The target is the molybdopterin synthase sulfur carrier subunit from Gammaproteobacteria.

Target sequence: MTVKIVFFANLREALGVDSVDLQVSGSSSVSTLISQLAKRYSSEWLELLTAENIRIAVNHEMINEDAVVVDGDEVAFFPPVTGG

Starting nanobody, numbered sequentially along the chain: QVQLQESGGGLEQPGGSLRLSCATSGVTLSRSDTGWYRQAPGKQRELVATFFPNGDTFYADFVEGRFTISRDNAKNTVYLQMNGLRPEDTAVYYCHAYVLRFLPGVPNHYWGQGTQVTVSS

Predicted complex (target, then binder):
Amino acid sequence: MTVKIVFFANLREALGVDSVDLQVSGSSSVSTLISQLAKRYSSEWLELLTAENIRIAVNHEMINEDAVVVDGDEVAFFPPVTGG
Amino acid sequence: QVQLQESGGGLEQPGGSLRLSCATSGVTLSRSDTGWYRQAPGKQRELVATFFPNGDTFYADFVEGRFTISRDNAKNTVYLQMNGLRPEDTAVYYCHAYVLRFLPGVPNHYWGQGTQVTVSS
Repeated sequence: MTVKIVFFANLREALGVDSVDLQVSGSSSVSTLISQLAKRYSSEWLELLTAENIRIAVNHEMINEDAVVVDGDEVAFFPPVTGG
Repeated sequence: QVQLQESGGGLEQPGGSLRLSCATSGVTLSRSDTGWYRQAPGKQRELVATFFPNGDTFYADFVEGRFTISRDNAKNTVYLQMNGLRPEDTAVYYCHAYVLRFLPGVPNHYWGQGTQVTVSS
């Protein structure tokens, strides 16, 4: 199963990439993708992708809770909005 | 309401062992990242270990195989077995939970009060 992970705004600069393709086995969820990214890259990836108020979309639709992910899906991460 | 309560900290000798416990309520361990951070005086809080919903674990590099995180879903408790303790492990250890849920005014991260671990030099 292959999922495209896309990063927006200053998250691209922090991680050093715009997107990655992630191959995972079995059934997946967004939380599983995050754990696999942390194991593949670093703890910095875990902390950046779970930062307070980060937002996540699956196939261009913002999710409000963990979601199932299937082959060919796109998961996008948006950095937290600060200030007011 | 999410509550995280640590116990098991204390004073140990170099090479000694401690087992930290975190009693949780208001969080579903099978659907949350749960784990441990630590903060030494004058330092930033840093990740020690995380237990993911699917059963995977992650450890910071400094753990070097000395600590083991585990989870008992029936008891709503997360554990950190700390072996081979060193003076540089001296810190306040915080139980932590991350919930992938986006609701206005509701935090994603939850923290316990902390338990002190001191390893004599």

The structures and effects described here are predictions from a structural model, and none has been verified by measurement.

## Design 1

With F102Y/H109N in CDR3, predicted affinity falls far below that of the starting design. Phe102 had rested against target Arg55, Ile56, Ile63 and Asn64, while His109 hydrogen-bonded to the backbone of target Thr50. The variant has no reliable pose, though burying tyrosine's hydroxyl beside isoleucines could be costly.

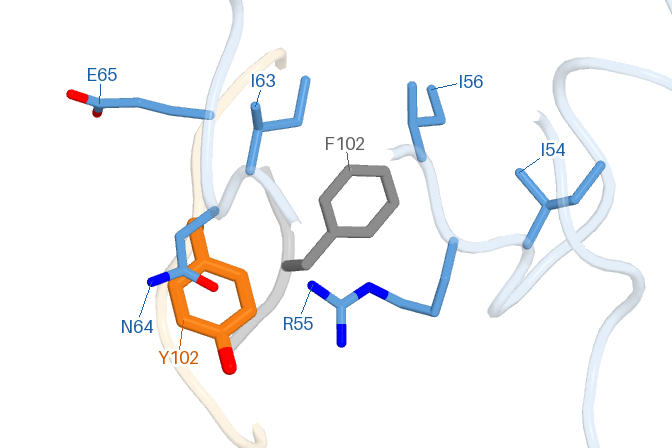
F102Y near target Ile56 and Ile63, laid onto the earlier pose, with the old side chain gray, the new orange and the target blue. Dashes in these pictures mark polar contacts in a single prediction; the text goes by what most predictions agree on, which may be fewer bonds.

## Design 2

Y98L/L100A, also in CDR3, is predicted to bind much worse than the start. Leu98 still meets target Thr50. Ala100 keeps the backbone hydrogen bond to target Asp66 but loses leucine's packing against Val30, Ser31, Ile56 and Glu65, probably leaving a gap.

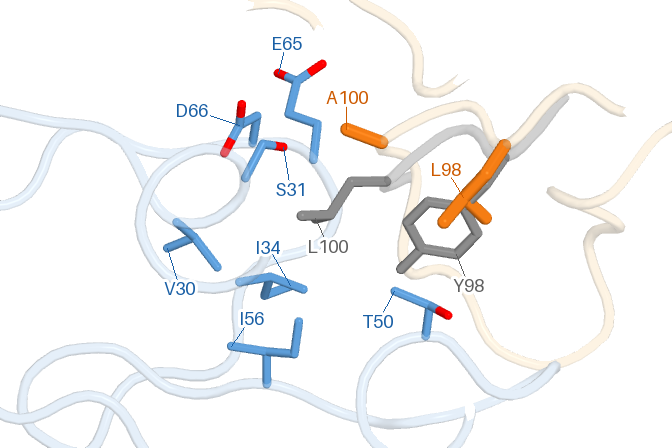
Y98L/L100A with target Val30, Thr50, Ile56 and Asp66.

## Design 3

F58Q/F102I is predicted to weaken binding greatly. In CDR2, Phe58 had lain across target Ala38, Lys39, Ser42 and Ser43. Replacing it and Phe102 removes broad, flat rings from both loops, which may be why the model cannot place the binder with confidence.

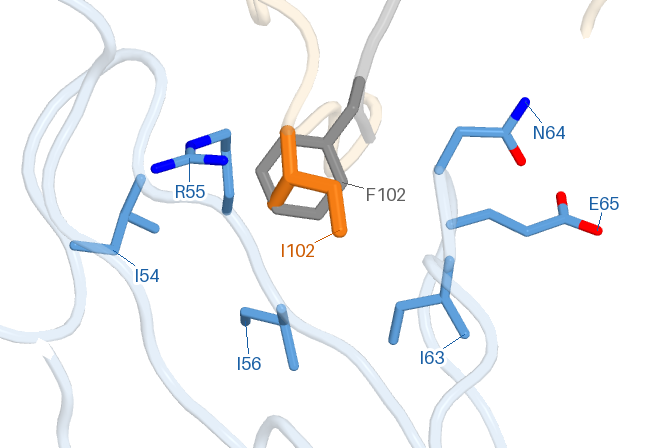
F102I near target Ile56, Ile63 and Asn64.

## Design 4

Predicted affinity is much lower with Y98K/H109Y. Lys98 gains a hydrogen bond to target Thr50, but Tyr109 loses histidine's bond to that residue's backbone, and binder Asn108 loses its backbone bond to target Glu52. The new bond apparently fails to compensate.

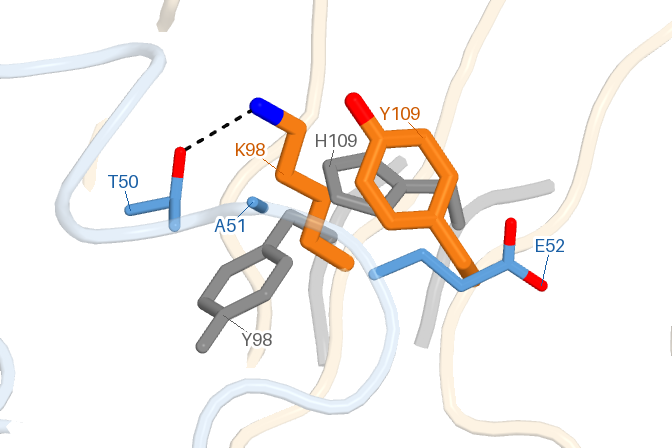
Y98K/H109Y with target Thr50, Ala51 and Glu52.

## Design 5

The CDR2 pair T50R/D56Y is far inferior by the computed score, and its pose is uncertain. Tyrosine cannot reproduce Asp56's salt bridge with target Lys39. Arginine also puts a long, charged side chain where binder Thr50 only grazed the hydrophobic target Leu46.

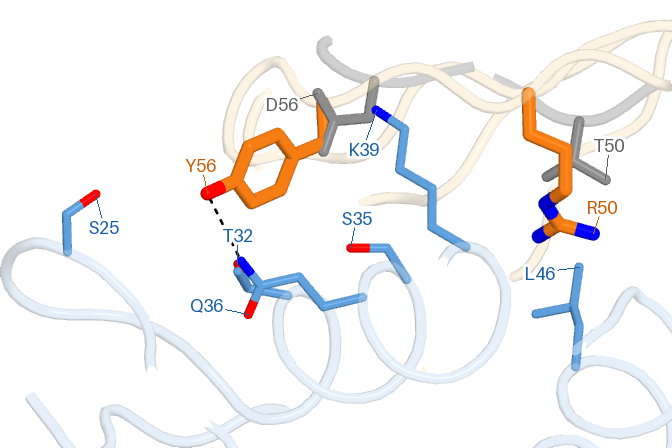
T50R/D56Y with target Gln36, Lys39 and Leu46.

## Design 6

Y98L/P107L lowers predicted affinity sharply, leaving no dependable pose. Tyr98 had packed against target Thr50, whereas Pro107 hardly reached target Glu52. Proline restricts the backbone, so it may matter more for shaping CDR3 than for touching the target.

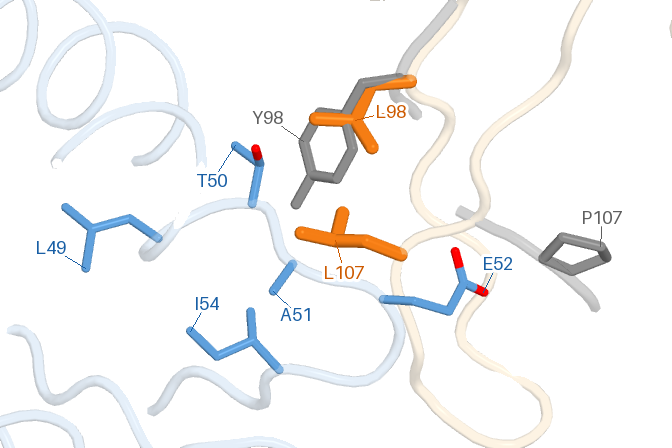
Y98L/P107L, laid onto the earlier pose, near target Thr50 and Glu52.

## Design 7

With F58L/N108D, the nanobody is predicted to bind far worse and in a different pose. Leu58 moves to target Gln23, Val24 and Ser25, and Asp108 has no stable partner. Asn108 had sat against target Glu52, whose negative charge could repel an aspartate.

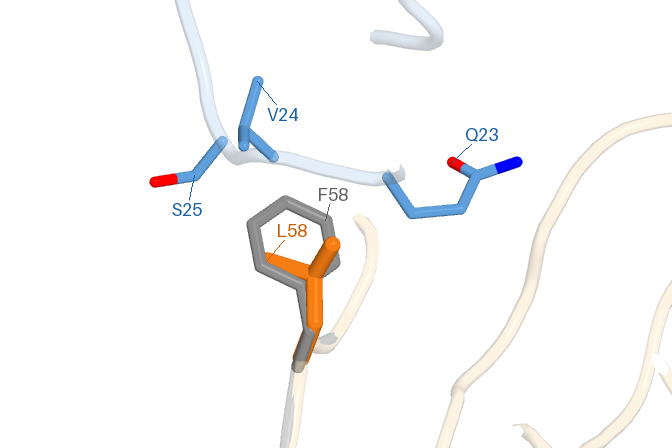
F58L with target Gln23, Val24 and Ser25, the old binder laid onto the new pose.

## Design 8

Predicted affinity falls steeply with D56T/F58Y. Tyr58 keeps most of the ring's packing and adds a hydrogen bond to the backbone of target Ser43. Thr56, however, gives up both the salt bridge to target Lys39 and the hydrogen bond to Gln36, plausibly the greater cost.

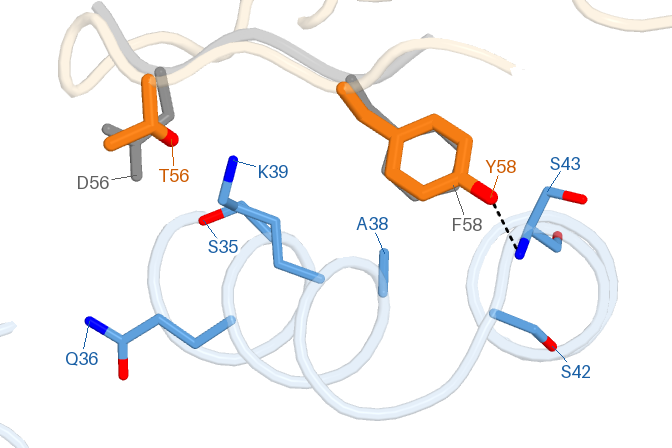
D56T/F58Y with target Gln36, Lys39 and Ser43.

## Design 9

F52Y/F102Y is predicted to weaken binding severely, and the pose becomes uncertain. Phe52 in CDR2 had packed against target Ser35 and Leu46. Each swap adds a hydroxyl near hydrophobic target residues, where it may lack room or a partner. The start remains the best design so far.

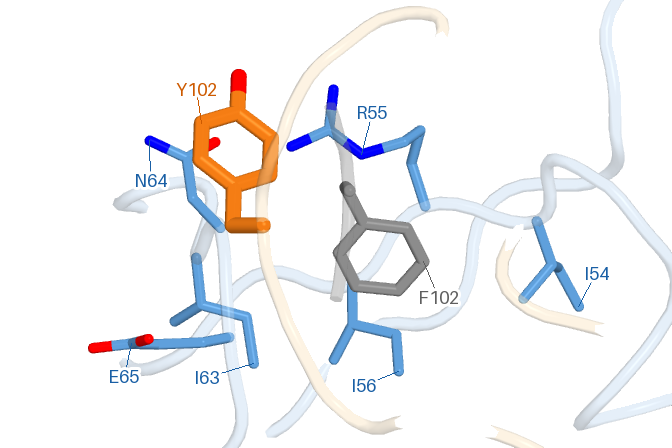
F102Y, laid onto the earlier pose, near target Ile56 and Ile63.

## Design 10

With T57Q/L100F, predicted affinity rises, making this the best design so far. Gln57 in CDR2, like the threonine, only brushes target Lys39. Phe100 keeps target Ser31 and Asp66 but touches less than leucine did. Nearby, binder Phe102 trades packing on target Arg55 for Glu65, and binder Leu103 reaches target Asn64. The loop may settle better, though neither swap can be credited alone.

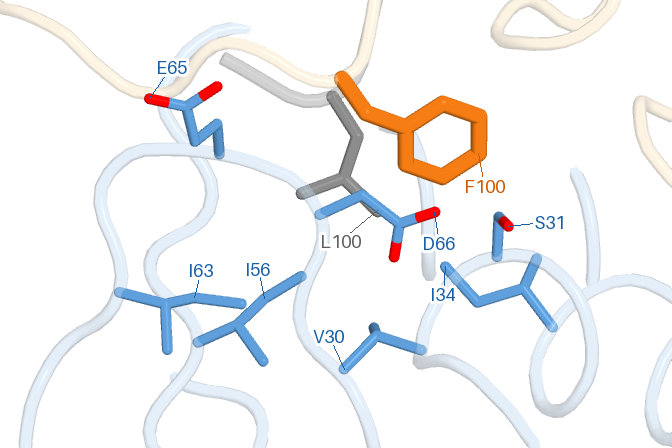
L100F with target Val30, Ser31, Ile56 and Asp66.

## Design 11

F58H/F100L is predicted to bind worse than design 10. Leu100 recovers its wider contacts, and His58 hydrogen-bonds to target Ser43. Yet His58 leaves target Lys39, and binder Asp56 loses its salt bridge there, suggesting that the phenylalanine helps position this lysine.

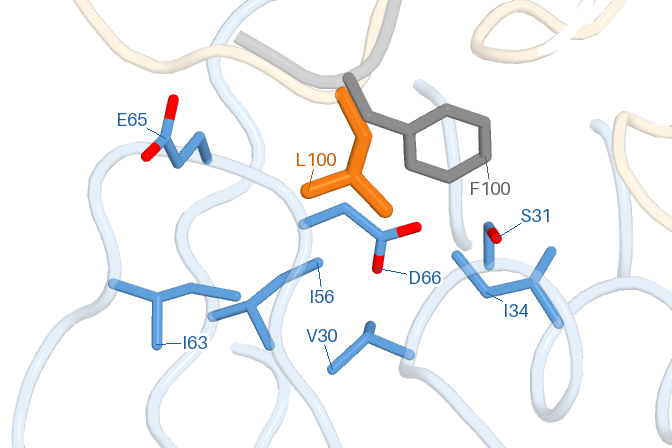
F100L with target Val30, Ser31, Ile56 and Asp66.

## Design 12

Predicted affinity is far lower for F100L/R101I than for design 10. Leu100 again reaches target Val30 and Ile56, and Ile101, like the arginine, merely skims target Asn64 and Glu65. Binder Phe102 loses Glu65 and binder His109 loses a backbone bond to target Glu52, but these changes hardly explain so large a drop.

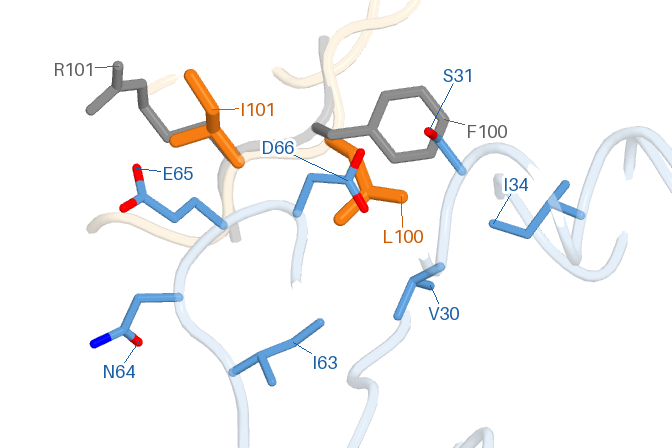
F100L/R101I with target Ser31, Asn64, Glu65 and Asp66.

## Design 13

F52M/P107F is predicted to bind much worse, with no trustworthy pose. Flexible methionine replaces the rigid ring against target Ser35 and Leu46, and a bulky ring replaces the proline near target Glu52. Either could unsettle the fit.

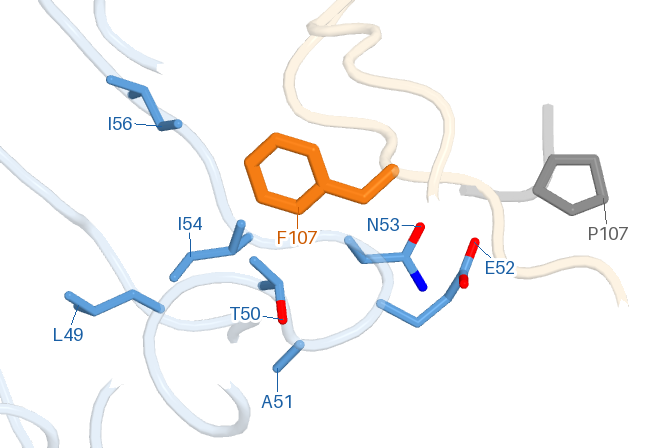
P107F, laid onto the earlier pose, near target Thr50 and Glu52.

## Design 14

F58Y/Y98D cuts predicted affinity heavily and leaves the pose unresolved. Tyr58 could still pack in design 8, so suspicion leans toward Asp98, which replaces the ring on target Thr50 with a negative charge in an already acidic region.

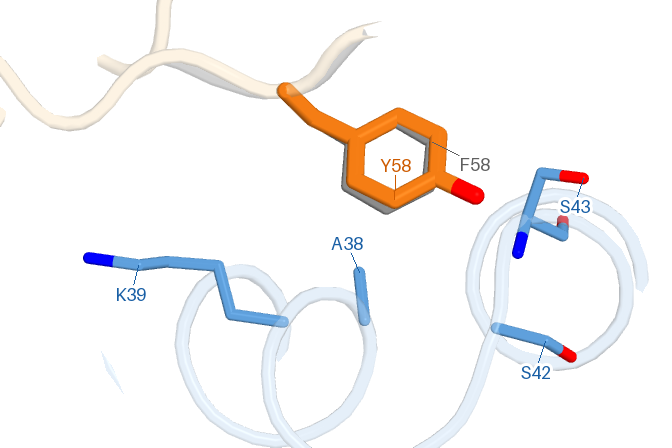
F58Y, laid onto the earlier pose, near target Ala38, Lys39 and Ser43.

## Design 15

By the computed score, F52Y/D56E is far inferior, again without a convincing pose. Glutamate keeps the charge, but its extra length may misalign it with target Gln36 and Lys39. Tyr52 again brings a hydroxyl toward target Leu46.

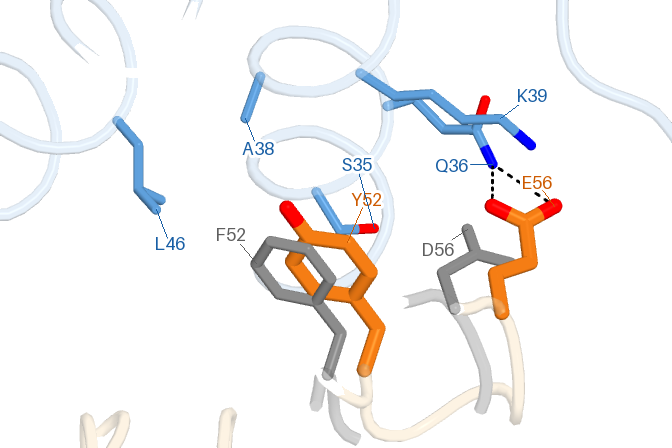
F52Y/D56E with target Ser35, Gln36, Lys39 and Leu46.

## Design 16

Predicted affinity falls with F102Q/N108S. The backbone hydrogen bonds to target Asn64 and Glu52 survive, but Gln102 loses the ring's packing against target Ile56, Ile63 and Glu65, and Ser108 no longer packs against Glu52. Backbone bonds seem unable to replace side-chain fit, and design 10 stays ahead.

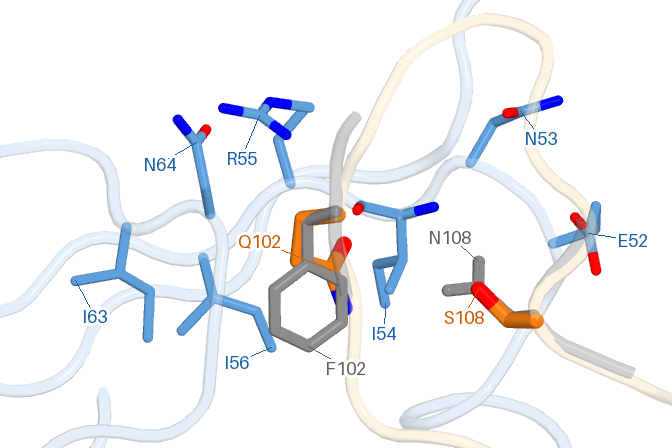
F102Q/N108S with target Glu52, Ile56, Ile63 and Asn64.

## Design 17

D33I/R101I is predicted to strengthen binding and becomes the best design so far. In CDR1, Asp33 had scarcely touched target Leu46 and Thr50. Ile33 packs against target Ile34, which binder Phe52 now reaches too, and binder Thr50 closes on target Leu46. Ile101 stays peripheral. Replacing a charge with hydrophobic packing plausibly outweighs the loss of CDR3 backbone bonds to target Asn64 and Glu52.

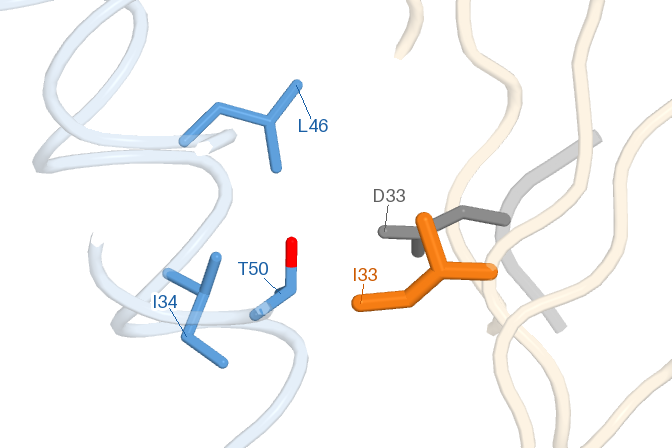
D33I with target Ile34, Leu46 and Thr50.

## Design 18

Adding F100L/H109N to design 17 raises predicted affinity, and both swaps carry forward. Leu100 touches less than the phenylalanine did, keeping target Ser31 and Asp66. Asn109 preserves the bond to target Thr50's backbone and adds hydrogen bonds to Glu52, a good partner for an amide. Binder Phe102 and Asn108 regain their backbone bonds to target Asn64 and Glu52. Both swaps appeared earlier in losing designs, so their surroundings probably matter.

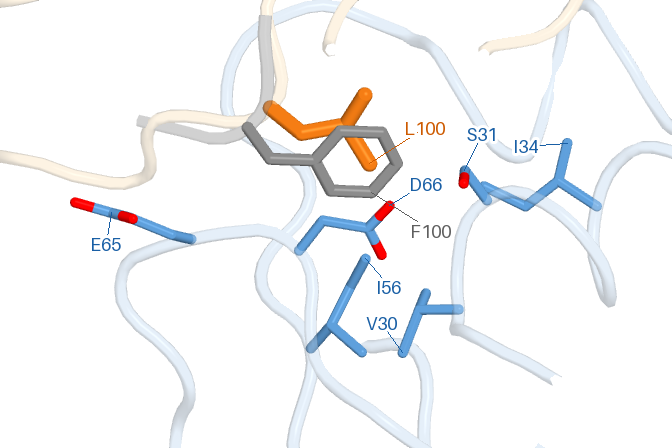
F100L with target Ser31, Ile34 and Asp66.

## Design 19

P53V/F102V is predicted to bind far worse than design 18. Val53 in CDR2 meets target Ser31 just as proline did. Val102 keeps the backbone bond to target Asn64 and touches Arg55, but loses Ile56, Ile63 and Glu65, probably because it is too short to cover them.

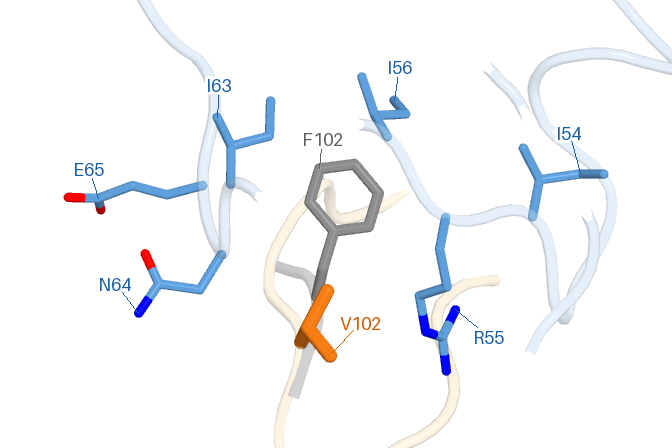
F102V with target Arg55, Ile56, Ile63 and Asn64.

## What the target wants

Design 18 is the best overall and is predicted to bind far better than the start. It carries D33I/T57Q/R101I/H109N, with position 100 back to leucine.

Final sequence: QVQLQESGGGLEQPGGSLRLSCATSGVTLSRSITGWYRQAPGKQRELVATFFPNGDQFYADFVEGRFTISRDNAKNTVYLQMNGLRPEDTAVYYCHAYVLIFLPGVPNNYWGQGTQVTVSS

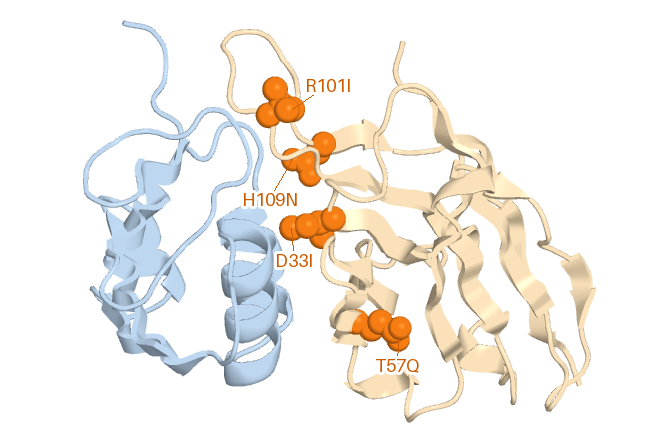
The final complex, with the target pale blue, the binder pale orange and side chains that differ from the start as orange spheres.

The predictions favor a hydrophobic core, with binder Ile33 and Phe52 against target Ile34 and Phe52 also against Leu46. Beside it, they favor phenylalanine at binder position 58, over target Ala38, Lys39 and Ser43, and a short acidic side chain at binder position 56 to pair with target Lys39 and Gln36.

In CDR3, they favor Tyr98 against target Thr50, leucine or phenylalanine at position 100 near target Ser31 and Asp66, and Phe102 over target Ile56 and Ile63, its backbone bonded to Asn64. Binder Asn108 and Asn109 supply neutral hydrogen-bonding groups around target Glu52.

The predictions argue against shrinking the aromatic residues or adding hydroxyls to the phenylalanines, replacing binder Asp56 or Pro107, and putting acidic side chains at binder positions 98 or 108. Because every design changes a pair of residues, each single preference remains an inference.